Substitutions in a nanobody modelled against a bacterial HD/PDEase domain-containing protein

The target, an HD/PDEase domain-containing protein from Bacteria, has this sequence: MLPNIIAHSLQVMRVSLAITDNLKKAVPINRNLVIAAALLHDITKTRSLKTKEHHDQSGGELLRELGFARVGEIVKQHVILLDFNPQGKLEEREIVNYADKRVMHDRIVSLVQRVEDLIQRYGTTEEIKNRIRINESVICVIEKKIADSMTVDLDSAIQRIQTLFP

The starting nanobody, numbered sequentially along the chain rather than by an antibody scheme, is: QVQLQESGGGLVQAGGSLRLSCKASGITVNRYIMTWYRQAPGKERELVALINPFGLILTVDSVKGRFTISRDNVQNTVYLEMNNLKPEDTAVYYCNALHMRTLADYWGQGTQVTVSS

Computed backbone of the complex, before any changes:
Amino acid sequence: MLPNIIAHSLQVMRVSLAITDNLKKAVPINRNLVIAAALLHDITKTRSLKTKEHHDQSGGELLRELGFARVGEIVKQHVILLDFNPQGKLEEREIVNYADKRVMHDRIVSLVQRVEDLIQRYGTTEEIKNRIRINESVICVIEKKIADSMTVDLDSAIQRIQTLFP
Amino acid sequence: QVQLQESGGGLVQAGGSLRLSCKASGITVNRYIMTWYRQAPGKERELVALINPFGLILTVDSVKGRFTISRDNVQNTVYLEMNNLKPEDTAVYYCNALHMRTLADYWGQGTQVTVSS
């Protein structure tokens, strides 16, 4: 993996653990599964730059083939959640998916900063800008589900990571 | 005091149509992500459709082409137009308002939709 992909994956893990380590007692999340999925979510990203494969799908399949099926399922969904239920129990895949949205390269960002950057870089048409805005609304629903499962303020917990690992 | 009041549910035959309404007070619907959810007996509540403050719409695949969410800012009301209803659409339908920045959210009490075969 390229060094910038490693740095990104470390920040995604740190954000994921800022969530996982501040969950309400009744919320069962497998911490080791979160760590593994966060660190490995871009495992095929370097290859995908040349092959044009979807790195979330190929990374998930590689991990399944290597005997890490549970990690592979989370990695497969780190870009797009399948069958997301805003009112269901919190799942590891939702934490990793959300944490990935809060990290741009190796920097922690707000969802506002993420959306502004995506529109600036990719918003060449109103259609593309509109798809980006719809994604923001979906991420806010995921964020609310996570925040409701935590014992502390979500942004405060993530901000501490930004301070410790600039 | 924020209130969301759903109406328009009822009993309908398969292939029929219903229009659900969510009348809001205490908030302005165009400043919130407005979402219709549904919960069938013995199942978890699931997202059906949303409309965001920019007027952009997401509709889940299971109802795409049959259900349409819309918003009337003058009436401060959100609608769910349900066409070609199937028994699988039988559920309590809930309106939700979620603020994008504060994450304040509000729920209606739900309205029953029953689709007979």
């Amino acid at each position: 993996m390229l060094p910038n992909i490693i740095a990104h994956s470390l920040q995604v893990m740190r954000v994921s653990l800022a969530i996982t380590d501040n969950l309400k007692k009744a919320v069962p999340i497998n911490r080791n599964l979160v760590i593994a999925a966060a660190l490995l979510h871009d495992i095929t990203k370097t290859r995908s730059l040349k092959t044009k494969e979807h790195h979330d799908q190929s990374g998930g399949e590689l991990l399944r083939e290597l005997g890490f099926a549970r990690v592979g399922e989370i990695v497969k969904q780190h870009v797009i959640l399948l069958d997301f239920n805003p009112q269901g129990k919190l799942e590891e895949r939702e934490i990793v998916n959300y944490a990935d949205k809060r990290v741009m390269h190796d920097r922690i960002v707000s969802l506002v900063q993420r959306v502004e950057d995506l529109i600036q870089r990719y918003g060449t048409t109103e259609e593309i800008k509109n798809r980006i805005r719809i994604n923001e609304s979906v991420i806010c629903v995921i964020e609310k589900k996570i925040a409701d499962s935590m014992t502390v303020d979500l942004d405060s917990a993530i901000q501490r990571i930004q301070t410790l690992f600039p | 005091q924020v209130q969301l009041q759903e109406s328009g549910g009822g009993l309908v035959q398969a292939g029929g149509s219903l229009r659900l309404s969510c009348k809001a007070s205490g908030i302005t619907v165009n400043r919130y992500i407005m979402t219709w959810y549904r919960q069938a007996p013995g199942k978890e509540r699931e997202l059906v459709a949303l409309i965001n403050p920019f007027g952009l719409i997401l509709t889940v695949d299971s109802v795409k082409g049959r259900f349409t969410i819309s918003r009337d800012n003058v009436q401060n009301t959100v609608y769910l137009e349900m066409n070609n209803l199937k028994p699988e659409d039988t559920a309590v339908y809930y309106c939700n308002a979620l603020h994008m920045r504060t994450l304040a959210d509000y729920w209606g009490q739900g309205t029953q939709v029953t689709v007979s075969s």

All structures and binding outcomes described here are computational predictions, and none has been measured.

The first variant, p.Leu56Asp in the nanobody's CDR2, is predicted to be strongly beneficial. Leu56 lies against Asn130, Arg133 and Ile134 on a target helix. Aspartate keeps the contacts with Asn130 and Ile134 and forms a salt bridge with Arg133. The likely source of the gain is that a side chain of similar size now complements the arginine's positive charge. This variant becomes the incumbent, the best design so far and the background for further substitutions.

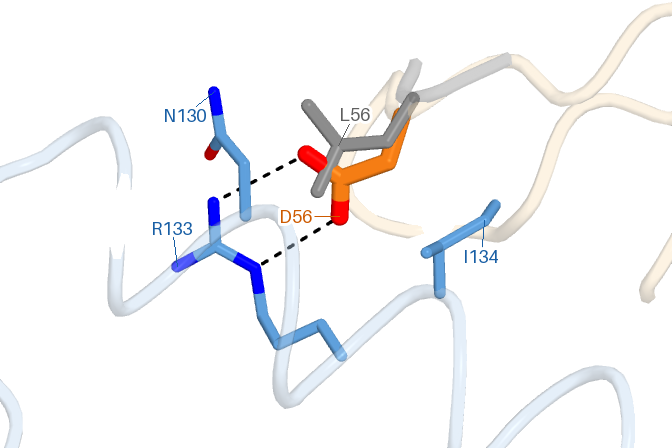
The p.Leu56Asp substitution, with the old side chain in gray, the new one in orange and target residues Asn130, Arg133 and Ile134 in blue. Each close-up shows one of several predicted models, with close polar atoms joined by dashes; the discussion ignores those that don't recur across predictions.

Nearby in CDR2, p.Phe54Tyr is favored by the calculation. Both rings rest against the target's Arg133, as aromatic side chains often do with arginine. The added hydroxyl may suit the polar surroundings, but it has no evident hydrogen-bond partner, so the contacts do not explain the gain. Tyr54 joins Asp56 in the incumbent.

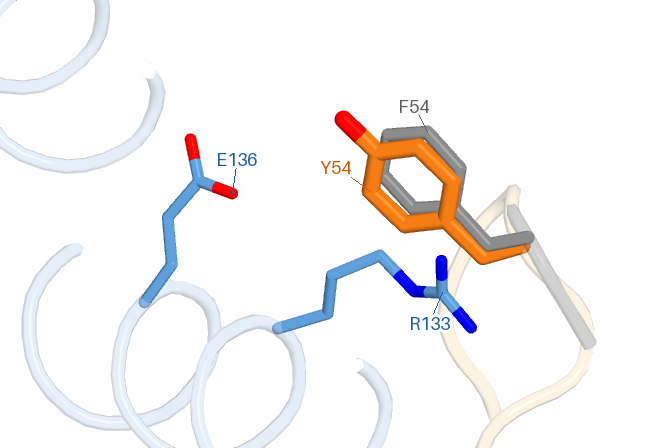
The p.Phe54Tyr substitution beside target residues Arg133 and Glu136.

In CDR3, p.Asp105Glu is predicted to be neutral. Asp105 lies against the target's Lys144 and forms a salt bridge with it. The longer glutamate still touches the lysine, but loses the bridge and brings its negative charge close to the target's Asp148. That looks like a poor exchange, yet it carries no clear cost, suggesting that the bridge contributes little. The incumbent keeps Asp105.

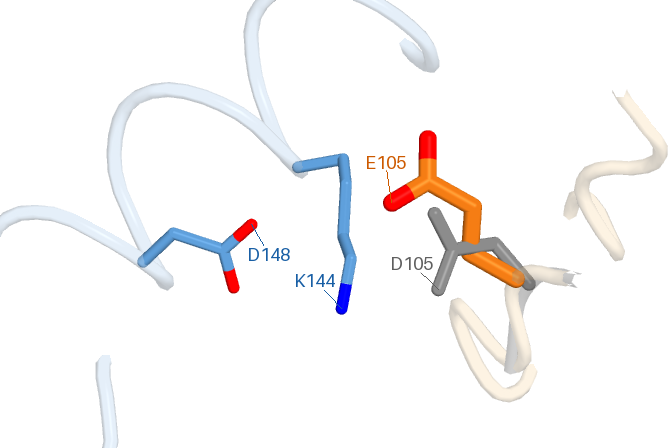
The p.Asp105Glu substitution with target residues Lys144 and Asp148.

The CDR2 substitution p.Ile57Thr also comes out neutral in the calculation. Isoleucine and threonine each only graze the target's Ile134, so a smaller, more polar side chain probably has little to disturb. The neighboring binder residue Asp56 loses some packing against Arg133, without apparent penalty. The substitution is not adopted.

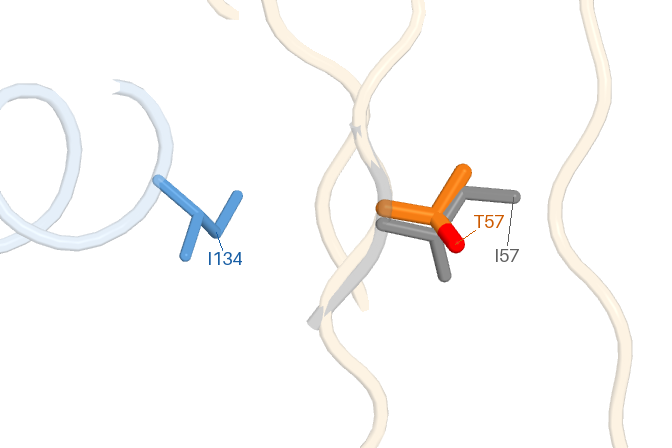
The p.Ile57Thr substitution near the target's Ile134.

The calculation strongly disfavors p.Asn52Thr, also in CDR2. Asn52 makes a hydrogen bond to the target's Ser137, whereas threonine only brushes Arg133 and Ser137. Packing is lost elsewhere too, between binder Tyr37 and target Pro86, binder Asp56 and target Arg133, and binder Arg101 and target Val112. Threonine is polar, but its shorter, branched side chain presumably cannot reproduce the amide's geometry, and the scattered losses suggest that Asn52 helps seat the whole nanobody. Asn52 stays.

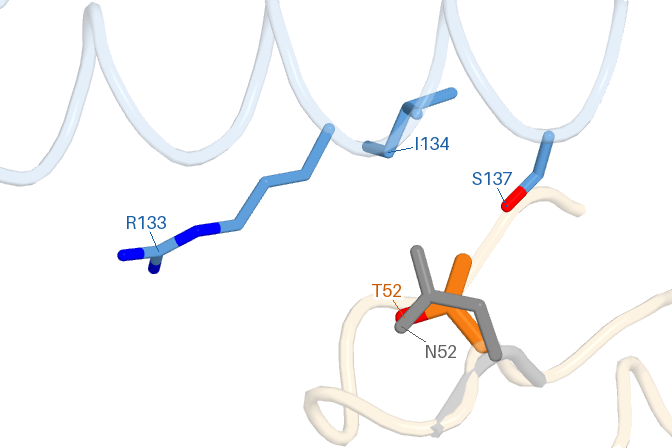
The p.Asn52Thr substitution among target residues Arg133, Ile134 and Ser137.

In CDR1, p.Arg31Thr is predicted to make no appreciable difference. Neither residue has a persistent contact with the target, which is probably why removing a long, charged side chain matters so little. The incumbent is unchanged.

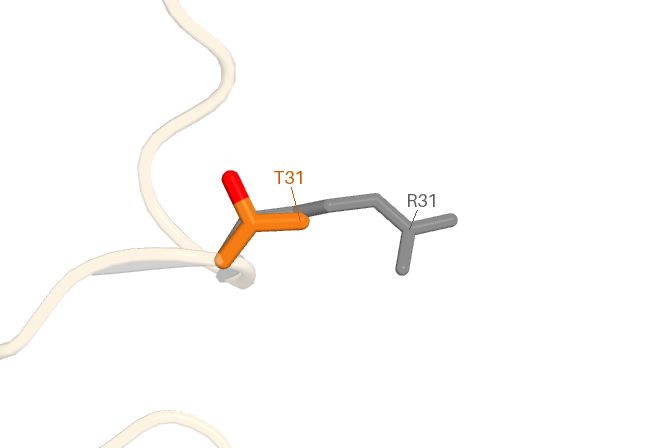
The p.Arg31Thr substitution, with no target residue close enough to be drawn.

Back in CDR2, p.Asn52Phe is predicted to be strongly deleterious and is discarded. The variant cannot be placed reliably on the target, so there are no new contacts to interpret. A phenyl ring cannot supply the hydrogen bond that Asn52 makes to the target's Ser137, and its bulk may also be hard to fit against the helix.

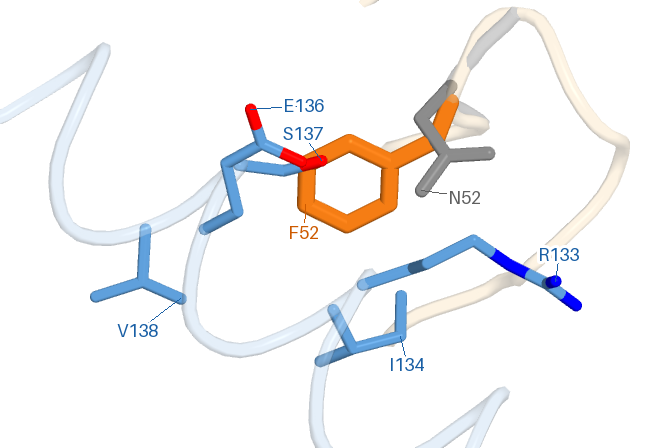
The p.Asn52Phe variant laid onto the earlier design's pose, with target residues Arg133, Ile134, Glu136, Ser137 and Val138.

A variant combining p.Asp56Asn in CDR2 with p.Arg101Ile and p.Leu103Phe in CDR3 is strongly disfavored. In the incumbent, Asp56 pairs with the target's Arg133, Arg101 touches Val112, and Leu103 lies against Glu143 and Lys144, with a backbone hydrogen bond to the latter. The variant removes charges at 56 and 101, enlarges residue 103, and yields no dependable model of the complex. The damage cannot be assigned to any one substitution, and none is kept.

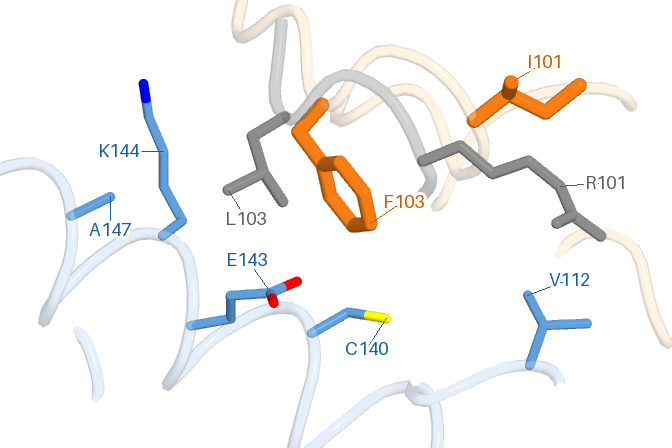
The p.Leu103Phe and p.Arg101Ile substitutions laid onto the earlier design's pose, with target residues Val112, Cys140, Glu143, Lys144 and Ala147.

The single substitution p.Asp56Phe is predicted to be strongly deleterious. Aspartate sits against the target's Asn130, Arg133 and Ile134, while phenylalanine leaves the binding orientation uncertain. Losing the salt bridge is unlikely to be the whole story, since the starting design is modelled convincingly with leucine here. A large, rigid ring probably fits this spot poorly. Asp56 remains.

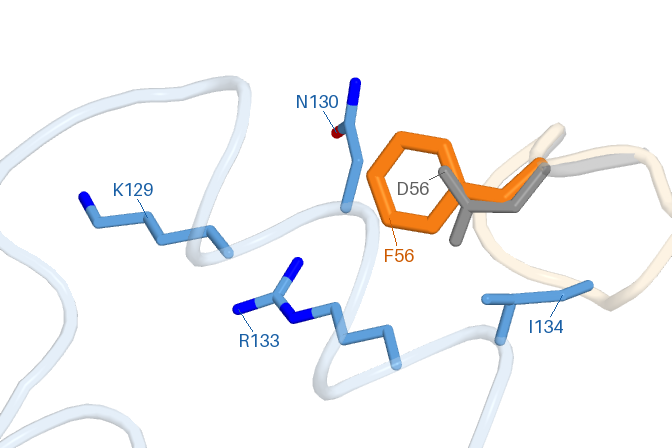
The p.Asp56Phe substitution with target residues Lys129, Asn130, Arg133 and Ile134.

One position along, p.Ile57Glu is neutral by the calculation. Like isoleucine, glutamate makes only glancing contact with the target's Ile134. Position 57 has now accepted hydrophobic, polar and charged side chains, as one would expect at the rim of an interface. The incumbent stands.

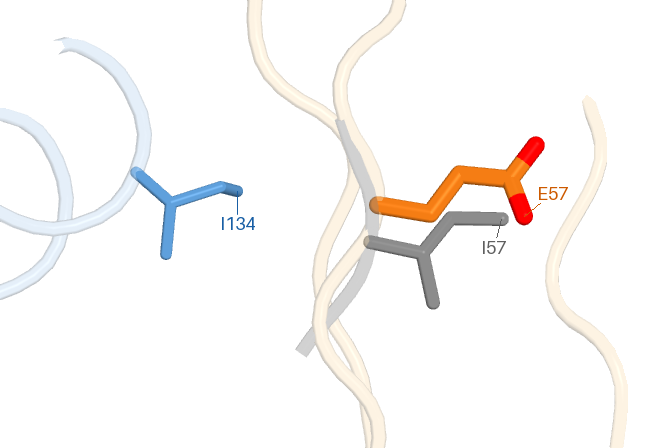
The p.Ile57Glu substitution near the target's Ile134.

The variant p.Asp56Gln is predicted to be deleterious, though less severely than phenylalanine at the same position. Glutamine touches the target's Asn130 and gains a hydrogen bond to it, but gives up the salt bridge with Arg133 and the packing against both Arg133 and Ile134. The new bond apparently does not make up for leaving those neighbors, and the substitution is dropped.

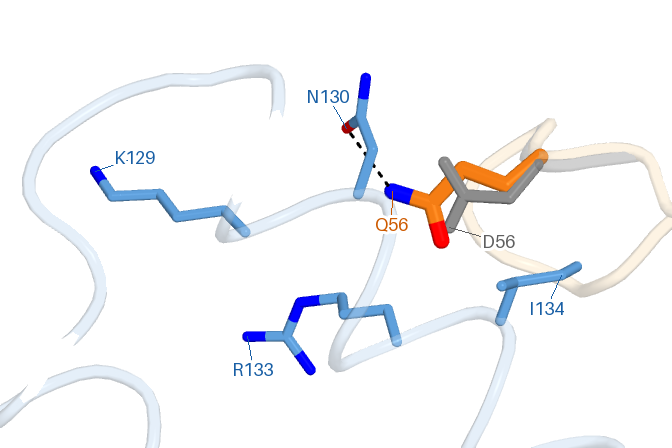
The p.Asp56Gln substitution with target residues Lys129, Asn130, Arg133 and Ile134.

Together, p.Tyr54Pro, p.Asp56Pro and p.Arg101Thr are strongly disfavored by the calculation. They replace the binder side chains that engage the target's Arg133 from CDR2 and Val112 from CDR3, and no reliable complex emerges. Proline restricts the backbone and lacks an amide hydrogen, so introducing it twice could well distort CDR2, although the individual effects cannot be separated. The incumbent is retained.

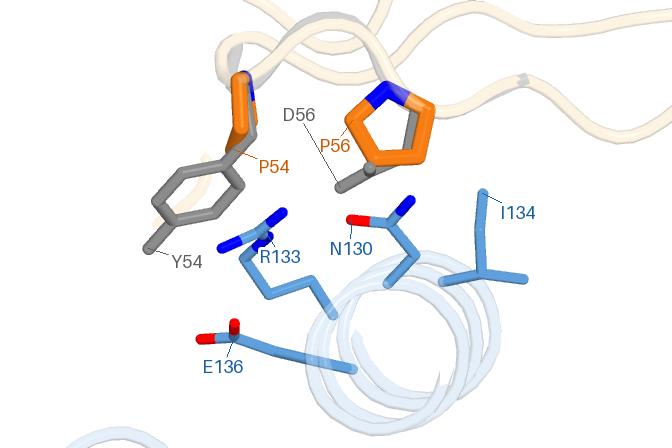
The p.Tyr54Pro and p.Asp56Pro substitutions laid onto the earlier design's pose, with target residues Asn130, Arg133, Ile134 and Glu136.

The combination of p.Tyr54Ser, p.Asp56Ser and p.Asp105Gly is predicted to be neutral. Ser54 scarcely reaches the target's Arg133. Ser56 loses the salt bridge to that arginine, but makes a hydrogen bond to Asn130 and stays against Ile134. Gly105 gives up the contact with Lys144 altogether. The contacts do not explain why so much can be shed at no net cost, but the result suggests that neither these salt bridges nor the ring at 54 is indispensable. The variant does not displace the incumbent.

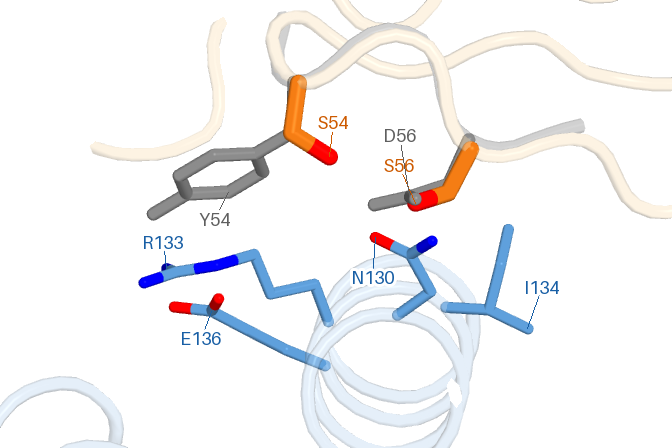
The p.Asp56Ser and p.Tyr54Ser substitutions with target residues Asn130, Arg133, Ile134 and Glu136.

The calculation favors a variant carrying p.Asp56Leu, p.Ile57Thr and p.Asp105Glu. The restored Leu56 lies against the target's Asn130 and Arg133, without aspartate's salt bridge or its contact with Ile134. Thr57 still only grazes Ile134, and Glu105 touches Lys144 without bridging to it, again close to Asp148. These contacts offer no clear reason for a gain. The substitutions at 57 and 105 are each neutral alone, and leucine is much poorer than aspartate in the starting background, so the preference at 56 seems to depend on context, which now also includes Tyr54. All three pass into the new incumbent, with the credit belonging to the combination.

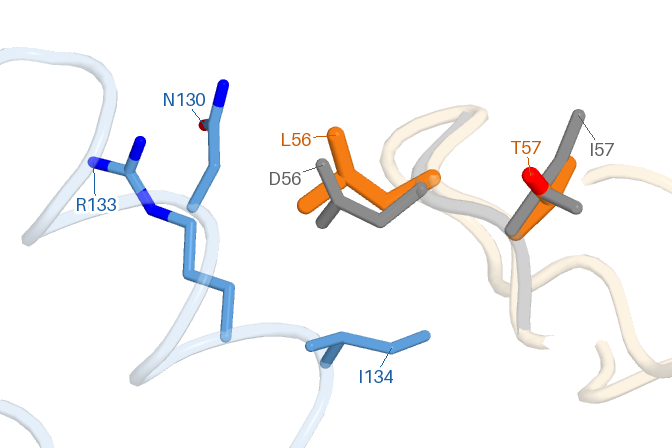
The p.Asp56Leu and p.Ile57Thr substitutions with target residues Asn130, Arg133 and Ile134.

On this background, p.Ile33Leu, p.Leu56Val and p.Leu98His are jointly predicted to be strongly deleterious. In the incumbent, Ile33 of CDR1 rests on the target's Ser137, Leu56 of CDR2 on Asn130 and Arg133, and Leu98 of CDR3 on Val141 and Lys144. The variant has no trustworthy bound arrangement. Altered branching at 33 or 56 could spoil the fit, as could a polar imidazole against Val141, but these possibilities cannot be told apart. None is carried forward.

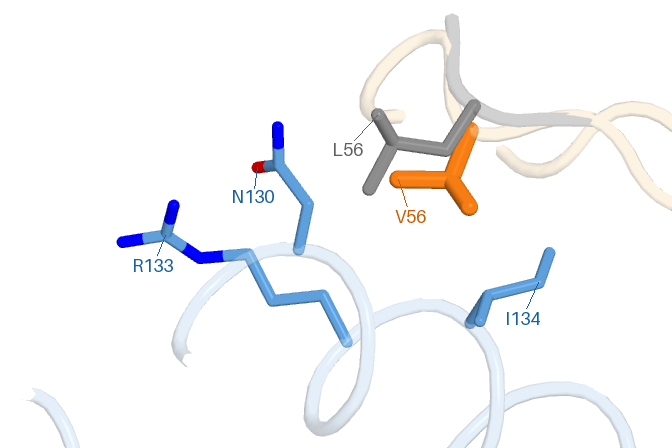
The p.Leu56Val substitution laid onto the earlier design's pose, with target residues Asn130, Arg133 and Ile134.

The CDR2 substitution p.Leu58Pro is strongly disfavored. Leu58 makes a hydrophobic contact with the target's Ile134, and with proline the nanobody can no longer be positioned with confidence. The cause could be the lost packing, a distorted backbone or both. Leu58 is kept.

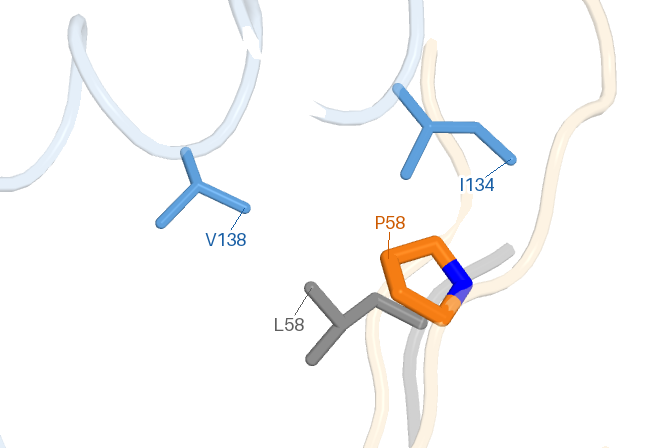
The p.Leu58Pro substitution with target residues Ile134 and Val138.

For p.Asn52Tyr, the predicted effect is strongly deleterious. In this incumbent, Asn52 makes hydrogen bonds to the target's Ser137 and to the backbone of Arg133, whereas tyrosine gives no credible docked structure. Its hydroxyl sits at the far end of a bulky ring and is unlikely to stand in for a compact amide. With threonine and phenylalanine also heavily penalized, the site appears to need both asparagine's shape and its hydrogen bonding. The incumbent holds.

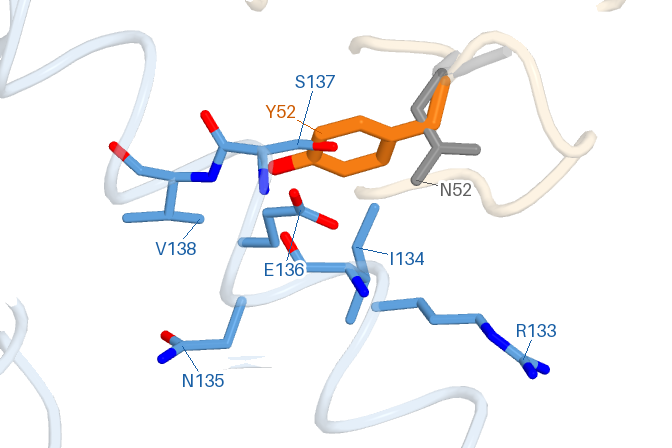
The p.Asn52Tyr variant laid onto the earlier design's pose, with target residues Arg133, Ile134, Asn135, Glu136, Ser137 and Val138.

The best design overall carries p.Phe54Tyr, p.Ile57Thr and p.Asp105Glu, with position 56 back at its original leucine. It is strongly favored over the starting nanobody, and its interface is modelled with confidence. Its sequence is: QVQLQESGGGLVQAGGSLRLSCKASGITVNRYIMTWYRQAPGKERELVALINPYGLTLTVDSVKGRFTISRDNVQNTVYLEMNNLKPEDTAVYYCNALHMRTLAEYWGQGTQVTVSS

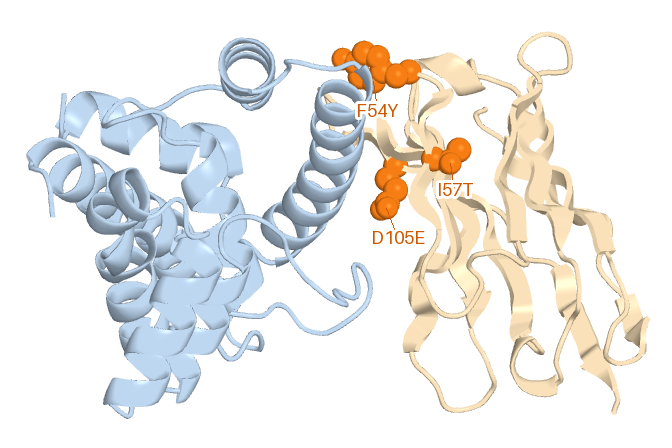
The whole final complex, with the target in pale blue, the binder in pale orange and the side chains that differ from the start as orange spheres.

For this target, the predictions favor a binder that follows the helical surface from Asn130 to Lys144. The clearest preference is for asparagine at binder position 52, hydrogen bonded to Ser137 and the Arg133 backbone. Around it, they favor tyrosine over phenylalanine at 54, against Arg133, and leucine over proline at 58, against Ile134. Position 56 takes aspartate or leucine depending on background, and tolerates serine in one combination.

The modelled interface also uses the binder's hydrophobic Ile33 against Ser137, and Leu98, Met100 and Leu103 along Glu136, Cys140, Val141, Glu143 and Lys144. Binder Arg101 touches Val112 and forms a salt bridge with Glu136. Framework residues Tyr37, Glu44, Arg45, Leu47 and Trp107 meet the target loop from Asn85 to Gln87. None of these binder residues is varied alone, so keeping them is a cautious choice rather than a demonstrated need.

Binder positions 31, 57 and 105 appear permissive, and the best design tolerates like charges between binder Glu105 and target Asp148, and between binder Asp61 and target Asp83. What the predictions advise against is replacing Asn52, putting phenylalanine or glutamine at 56, and introducing proline into the target-facing part of CDR2.